The target is an ArsR family transcriptional regulator from Micrococcales: MDESFDGAKIYRVLANDTRREILELLREPLKHFDNDKYLGYGLAIEGGICVQDIQRSLNISQSVASTYLKSMQDAGLLLSYRAGRWTYYRRDEKGIGAFSDWVRKTL

The starting binder is a nanobody: EVQLVESGGGLVQPGGSLTLSCAASGFTSSILMMAWYRQAPGKKRELVAFIFDDGSTYYMDSVKGRFTISRDNAKNSVYLQMNSLRAEDTAVYYCAAFMYGDGGESWGQGTLVTVSS

Modelled complex:
Amino acid sequence: MDESFDGAKIYRVLANDTRREILELLREPLKHFDNDKYLGYGLAIEGGICVQDIQRSLNISQSVASTYLKSMQDAGLLLSYRAGRWTYYRRDEKGIGAFSDWVRKTL
Amino acid sequence: EVQLVESGGGLVQPGGSLTLSCAASGFTSSILMMAWYRQAPGKKRELVAFIFDDGSTYYMDSVKGRFTISRDNAKNSVYLQMNSLRAEDTAVYYCAAFMYGDGGESWGQGTLVTVSS
């Protein structure tokens, strides 16, 4: 288990229903987002979803979406990258898996 | 800063194979994803394949089953094995790297692949 892993931090982040919805939404991006739009950018939605599309899908403000995504990234649940002027988020399966293992072993 | 150098392009017959290589140098610990793009004459540049640092991959539909992207993190290199090449695969192939967070993206200069009898 990674020495920097903090299960309690992840618990606090996931106590919010919307943040859990973000993880569910990003599990199956082809179900929820337009792949042709992403191919037009020279990307694929399997690589990550931009903040604006996540915001619109969940009908939340830009500031709420940005804050939530950042906190989830800081907790090790999401990865982000920038392509052009846009930031894209995908699930960090290593971090999510580590949390799942931690829950099994400690709870 | 990350710098990328492609190699391995050339002339090949239909049905043939080539391996493209892309070596990354500089601040390579920041690289999250590496990708191959291609641009045929008169066409827009298009994504061919990408690979994340955890080994997960994507392929455009027209190359699935024929092309394989792989990554050697110790060498900071990405490869594109291209099999069963077709005339429509003729293009300049570009390597790209996308960095964590706000690190942005870097591009190579390209390597030409020509598929012709």

The site combines a strand and loop of the target, from Leu79 to Gly84, with its Arg90 and a helix and loop stretch from Leu39 to Gly47. The nanobody's CDR1 and CDR3 meet the strand, its CDR2 reaches target Arg90, and CDR2 and the framework cover the other stretch. Residues are numbered sequentially along each chain, not by an antibody scheme, and belong to the binder unless marked as the target's. All structures and changes in binding come from computation, not experiment.

Step 1 makes p.Leu32Phe and p.Phe98Arg, which are predicted to destabilize the complex greatly. Originally, Leu32 in CDR1 rests against target Leu79 and Tyr81, and Phe98 in CDR3 against target Tyr81 and Ala83. The variant has no reliable pose, but extra bulk or a new charge may suit this largely nonpolar patch poorly. The starting design remains the running best.

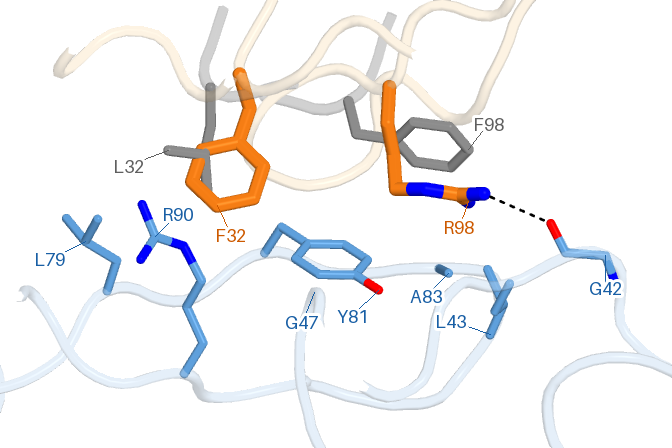
The swaps p.Leu32Phe and p.Phe98Arg near target Leu79, Tyr81 and Ala83, with old side chains gray, new ones orange and target residues blue. Only one of the repeated predictions is pictured each time, with dashes for its possible hydrogen bonds; the text counts only contacts that most of the models share.

Step 2 pairs p.Phe98Ile with p.Asp102Ile, and the prediction is a large destabilization. Asp102 only grazed target Arg82, and the new contacts are uncertain. Isoleucine keeps position 98 hydrophobic, so the flat ring may matter beside target Tyr81, although the lost charge at 102 could also contribute.

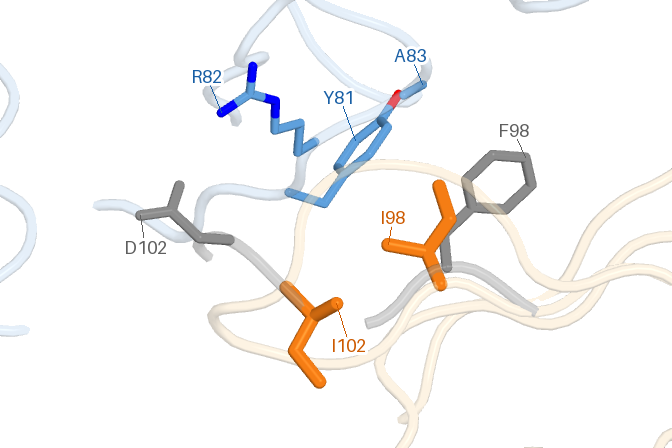
The swaps p.Phe98Ile and p.Asp102Ile, laid onto the earlier pose beside target Tyr81, Arg82 and Ala83.

In step 3, p.Phe50His and p.Gly101Ser are predicted to destabilize the complex. Phe50 lay against target Ala44, Glu46 and Gly47, whereas the smaller, more polar histidine hardly reaches that surface. Gly101 formed backbone-to-backbone hydrogen bonds with target Ser80 and Arg82. Serine keeps the former and adds a bond to target Gln73, but loses the latter.

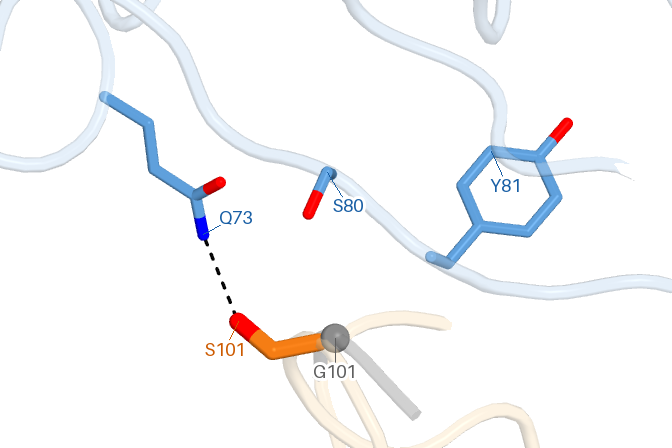
The swap p.Gly101Ser with target Gln73, Ser80 and Tyr81.

In step 4, p.Tyr100Arg and p.Glu105Asp are predicted to stabilize the complex. Tyr100 leaned on target Leu79, and Glu105 hydrogen-bonded to the backbone of target Gly84. Both replacements make only light contact, so the contacts do not explain the gain. The pair is carried forward as the running best.

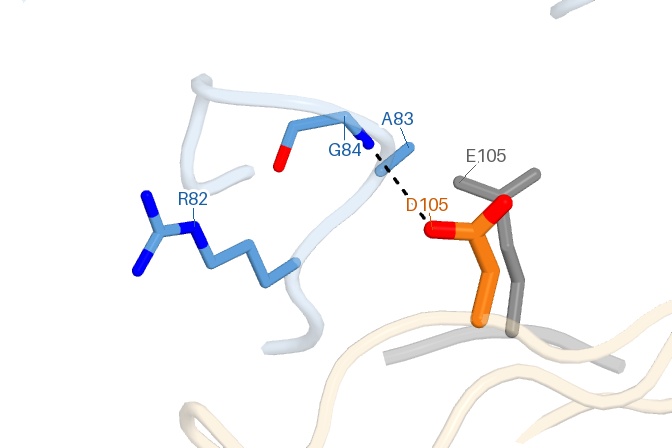
The swap p.Glu105Asp beside target Arg82, Ala83 and Gly84.

Step 5 brings p.Phe52Tyr and p.Asp102Gln, with a sharp predicted loss of stability. Phe52 in CDR2 sat against target Gly47 and Arg90, and the variant cannot be placed with confidence. An added hydroxyl might lack room or a partner there, but the change at 102 is an equally open explanation.

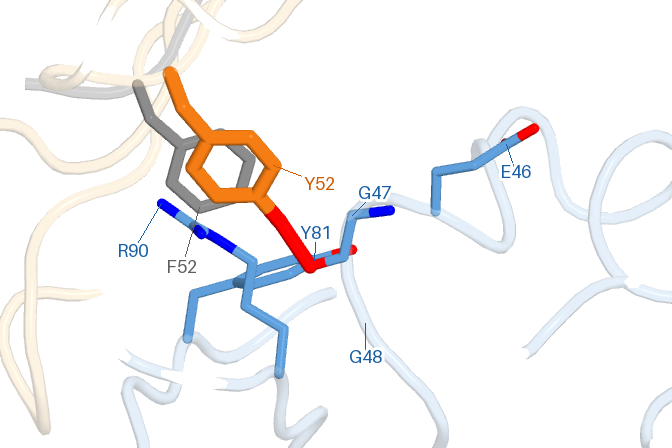
The swap p.Phe52Tyr among target Gly47, Tyr81 and Arg90.

The swaps of step 6, p.Arg100Thr and p.Gly101Thr, are predicted to destabilize the complex strongly. Position 100 stays marginal to the interface, while Thr101 loses the backbone bonds to target Ser80 and Arg82. A branched side chain may prevent the close approach or backbone shape that glycine allows.

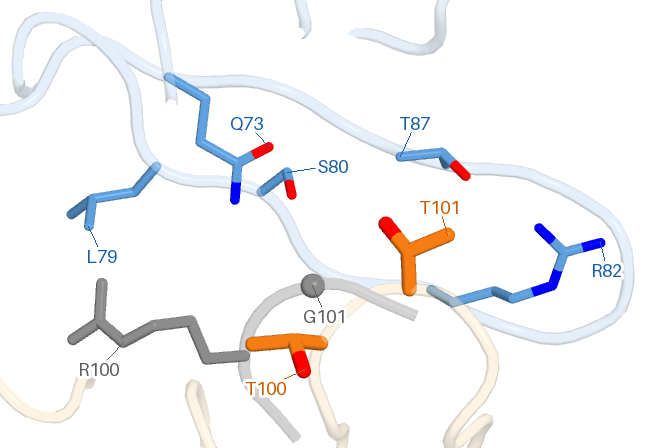
The swaps p.Arg100Thr and p.Gly101Thr near target Leu79, Ser80, Arg82 and Thr87.

Step 7 combines p.Phe50Asn and p.Gly101Met, and the modelled complex is far less stable. No dependable pose emerges. Plausibly, asparagine cannot replace the ring lying on target Glu46 and Gly47, or methionine crowds the backbone pairing with the target strand.

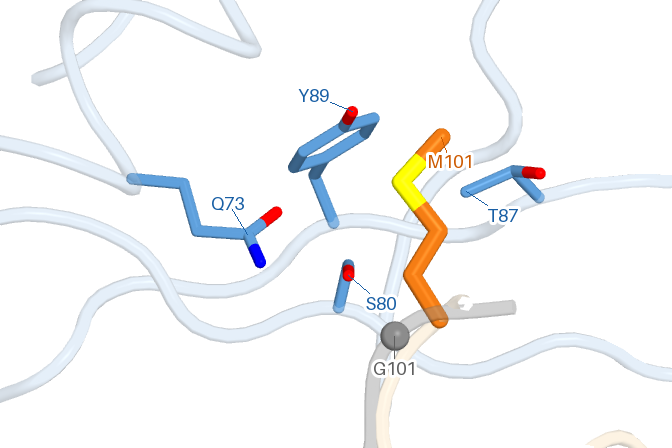
The swap p.Gly101Met with target Gln73, Ser80, Thr87 and Tyr89.

Step 8 combines p.Met99Leu and p.Gly104Glu, which are predicted to stabilize the complex. Before and after, position 99 brushes target Ser80, Tyr81 and Arg82, and position 104 brushes that same arginine. Glutamate may offer it a favorable charge, or the swaps may steady CDR3, but the contacts show no clear cause. Both join Arg100 and Asp105 in the running best.

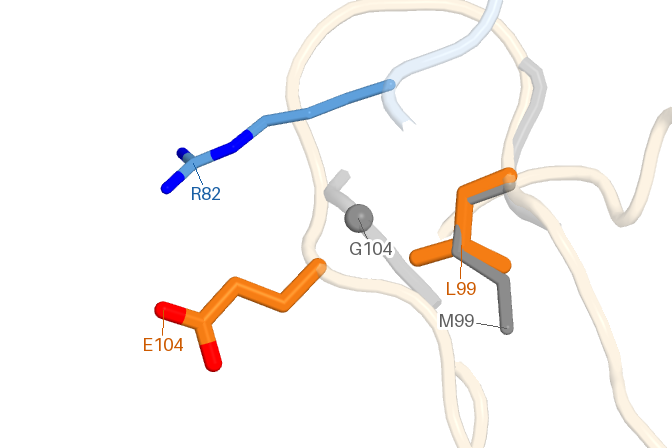
The swaps p.Met99Leu and p.Gly104Glu beside target Arg82.

For p.Phe52Asp and p.Gly101Thr in step 9, a large destabilization is predicted. In the running best, Phe52 contacts target Gly47, Tyr81 and Arg90. Aspartate could in principle pair with the arginine, but it gives up the ring's broad surface, and threonine may again disturb the strand pairing. Without a trustworthy pose, both ideas remain inferences.

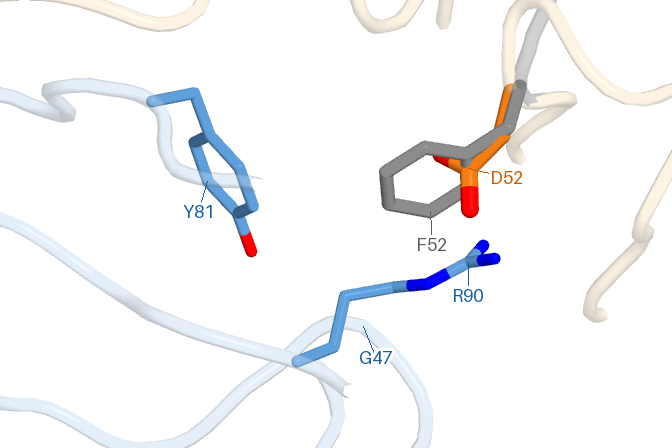
The swap p.Phe52Asp, laid onto the earlier pose near target Gly47, Tyr81 and Arg90.

Step 10 tries p.Phe52Trp with p.Arg100Lys and is predicted to destabilize the complex markedly. Each new residue keeps its predecessor's partners. Elsewhere, however, framework Leu47 leaves target Gly42, and Gly101 loses its backbone bond to target Arg82. The larger ring may fit only by shifting the nanobody.

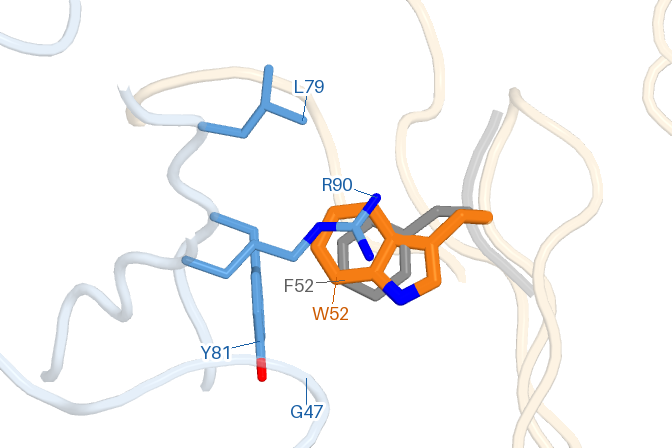
The swap p.Phe52Trp among target Gly47, Leu79, Tyr81 and Arg90.

With p.Leu32Phe and p.Tyr58Phe, step 11 gives a steep fall in predicted stability. Phe32 adds target Arg90 to the contacts leucine made, and Phe58 stays on target Ala44 and Glu46. Met60 gains target Leu39, but Leu47 loses target Gly42, and Phe50 trades target Glu46 and Gly47 for target Ala44. The added contacts apparently do not repay this rearrangement or the missing hydroxyl.

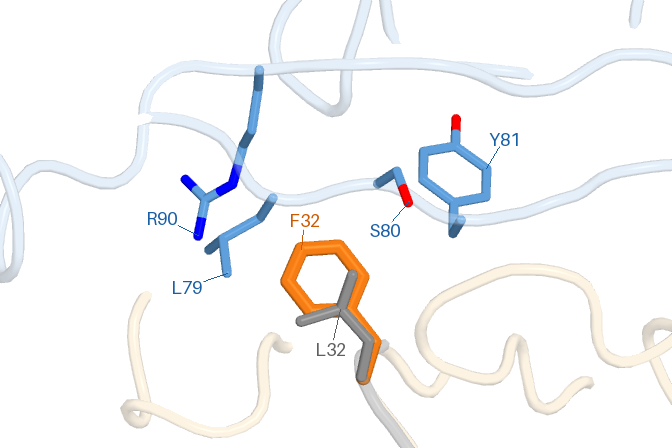
The swap p.Leu32Phe with target Leu79, Tyr81 and Arg90.

Step 12 introduces p.Gly101Trp and p.Glu104Tyr, which are predicted to destabilize the complex severely. The variant's placement is unresolved. Tryptophan probably cannot fit where glycine met the target backbone, and tyrosine removes a negative charge near target Arg82.

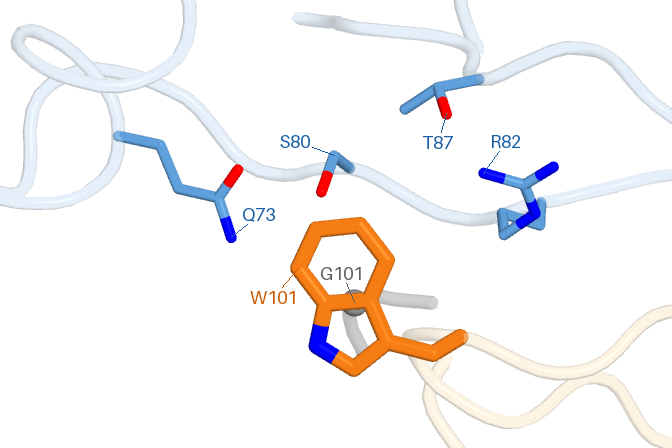
The swap p.Gly101Trp near target Gln73, Ser80, Arg82 and Thr87.

In step 13, p.Glu104Asp and p.Asp105Ile leave the computed complex much less stable. In the running best, Asp105 hydrogen-bonds to the backbone of target Gly84. Isoleucine's side chain cannot do so and settles on target Ala83, while Phe98 loses its contact there, perhaps displaced. The shorter Asp104 has no lasting contact with the target, and Leu47 comes away from target Gly42.

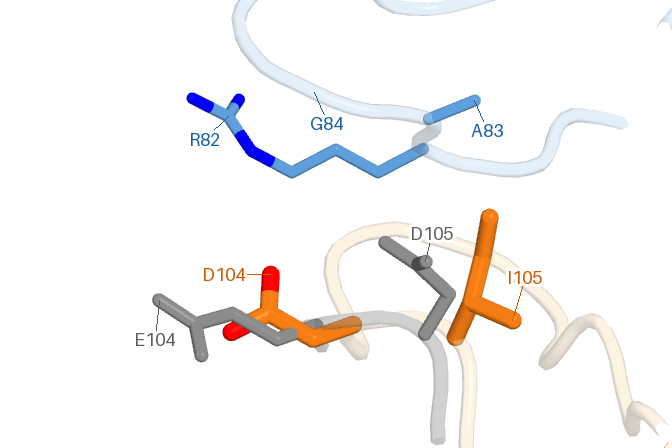
The swaps p.Glu104Asp and p.Asp105Ile beside target Arg82, Ala83 and Gly84.

Step 14, p.Ser56Glu with p.Glu104Gln, is predicted to destabilize the complex greatly. Ser56 hydrogen-bonded to target Arg90, and glutamate turns this into a salt bridge. Yet Asp54 loses its own bridge to that arginine, which suggests that the acids compete, and Phe52 parts from target Tyr81. Gln104, now uncharged, only skims target Arg82 and Gly84.

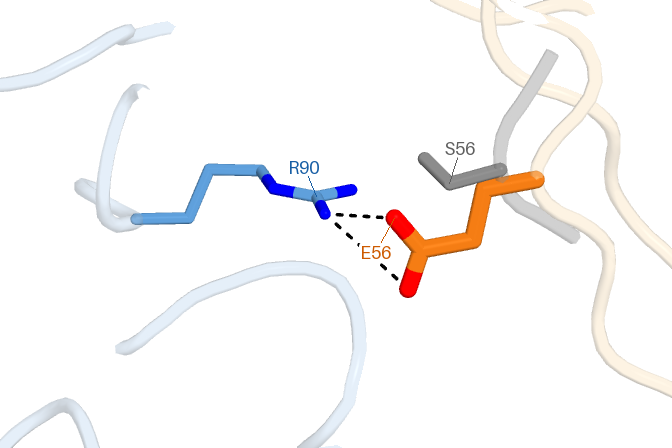
The swap p.Ser56Glu with target Arg90.

Step 15 makes p.Phe98Asn and p.Gly103Asp, for a large predicted destabilization. Gly103 lay at the edge of target Arg82, and no convincing pose shows the new contacts. A small polar residue at 98 would cover target Tyr81 and Ala83 poorly, while losing glycine could restrict the loop.

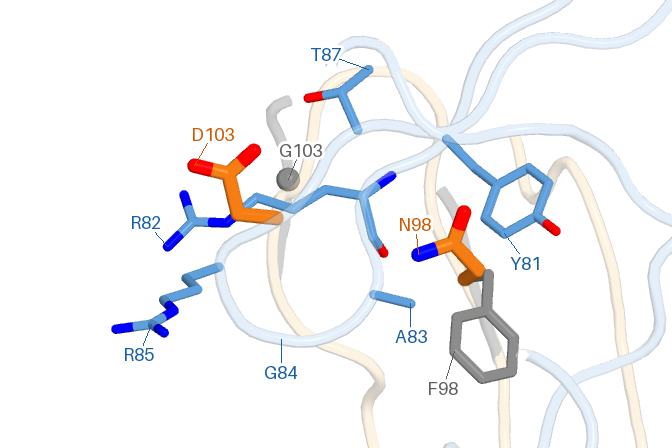
The swaps p.Phe98Asn and p.Gly103Asp, laid onto the earlier pose near target Tyr81, Arg82, Ala83 and Gly84.

Together, p.Tyr58Ala and p.Leu99Trp in step 16 are predicted to destabilize the complex strongly. Ala58 keeps target Glu46 but no longer reaches target Ala44, which Leu47 and Phe50 now touch. Trp99 remains peripheral despite its size. Phe52 loses target Tyr81, Phe98 loses target Ala83, and Asp105 loses its bond to target Gly84, suggesting a shift across the interface.

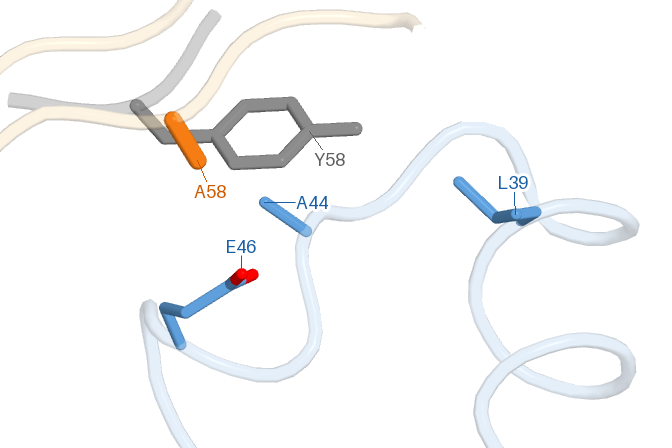
The swap p.Tyr58Ala near target Leu39, Ala44 and Glu46.

Step 17 pairs p.Tyr58Phe with p.Gly101Glu, and predicted stability drops far below that of the running best. Phe58 preserves the contacts with target Ala44 and Glu46. Glu101 loses the backbone bonds and only grazes the strand and target Lys70 and Gln73, making it the likelier cause, though neither swap is tested alone.

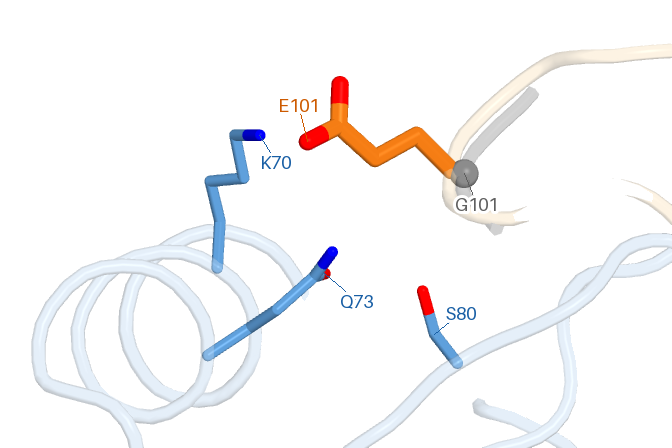
The swap p.Gly101Glu with target Lys70, Gln73 and Ser80.

The best design overall comes from step 8 and carries p.Met99Leu, p.Tyr100Arg, p.Gly104Glu and p.Glu105Asp. Its interface is modelled with confidence, and it is predicted to form a far more stable complex than the starting nanobody.

Its sequence is: EVQLVESGGGLVQPGGSLTLSCAASGFTSSILMMAWYRQAPGKKRELVAFIFDDGSTYYMDSVKGRFTISRDNAKNSVYLQMNSLRAEDTAVYYCAAFLRGDGEDSWGQGTLVTVSS

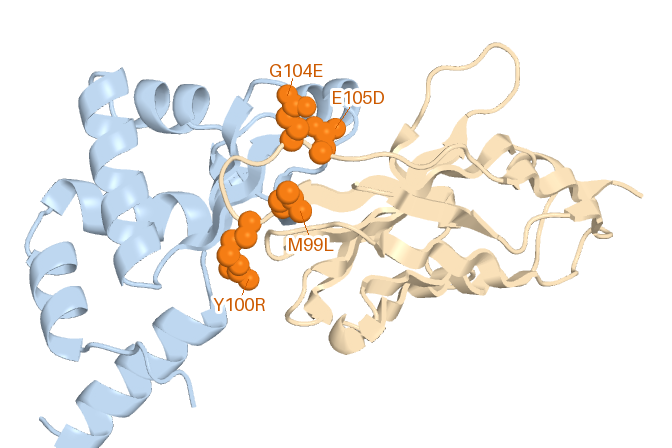
The whole final complex, with the target pale blue, the binder pale orange and the side chains that differ from the start as orange spheres.

Against this target, the predictions favor a binder that covers the target's Leu79, Tyr81 and Ala83 with fitted hydrophobic side chains: Leu32, Met33 and the ring of Phe98. They favor glycine at 101, pairing with the backbone of target Ser80 and Arg82, since every variant with a side chain there fared worse. In CDR2, the aromatic Phe50, Phe52 and Tyr58 cover the surface around target Ala44, Glu46 and Gly47, while the acidic Asp54 and small, neutral Ser56 share target Arg90. Framework Tyr37 and Leu47 hold the loop at target Gly42 and Leu43.

The predicted gains lie at the lightly contacting positions of CDR3, with leucine at 99, arginine at 100, glutamate at 104 near target Arg82, and aspartate at 105 bonding to target Gly84. Because the swaps came in pairs, these preferences are inferred rather than isolated. The predictions argue against removing or enlarging the interface rings, adding bulk at 32, placing another acid beside target Arg90, and gaining a local contact at the expense of those around it.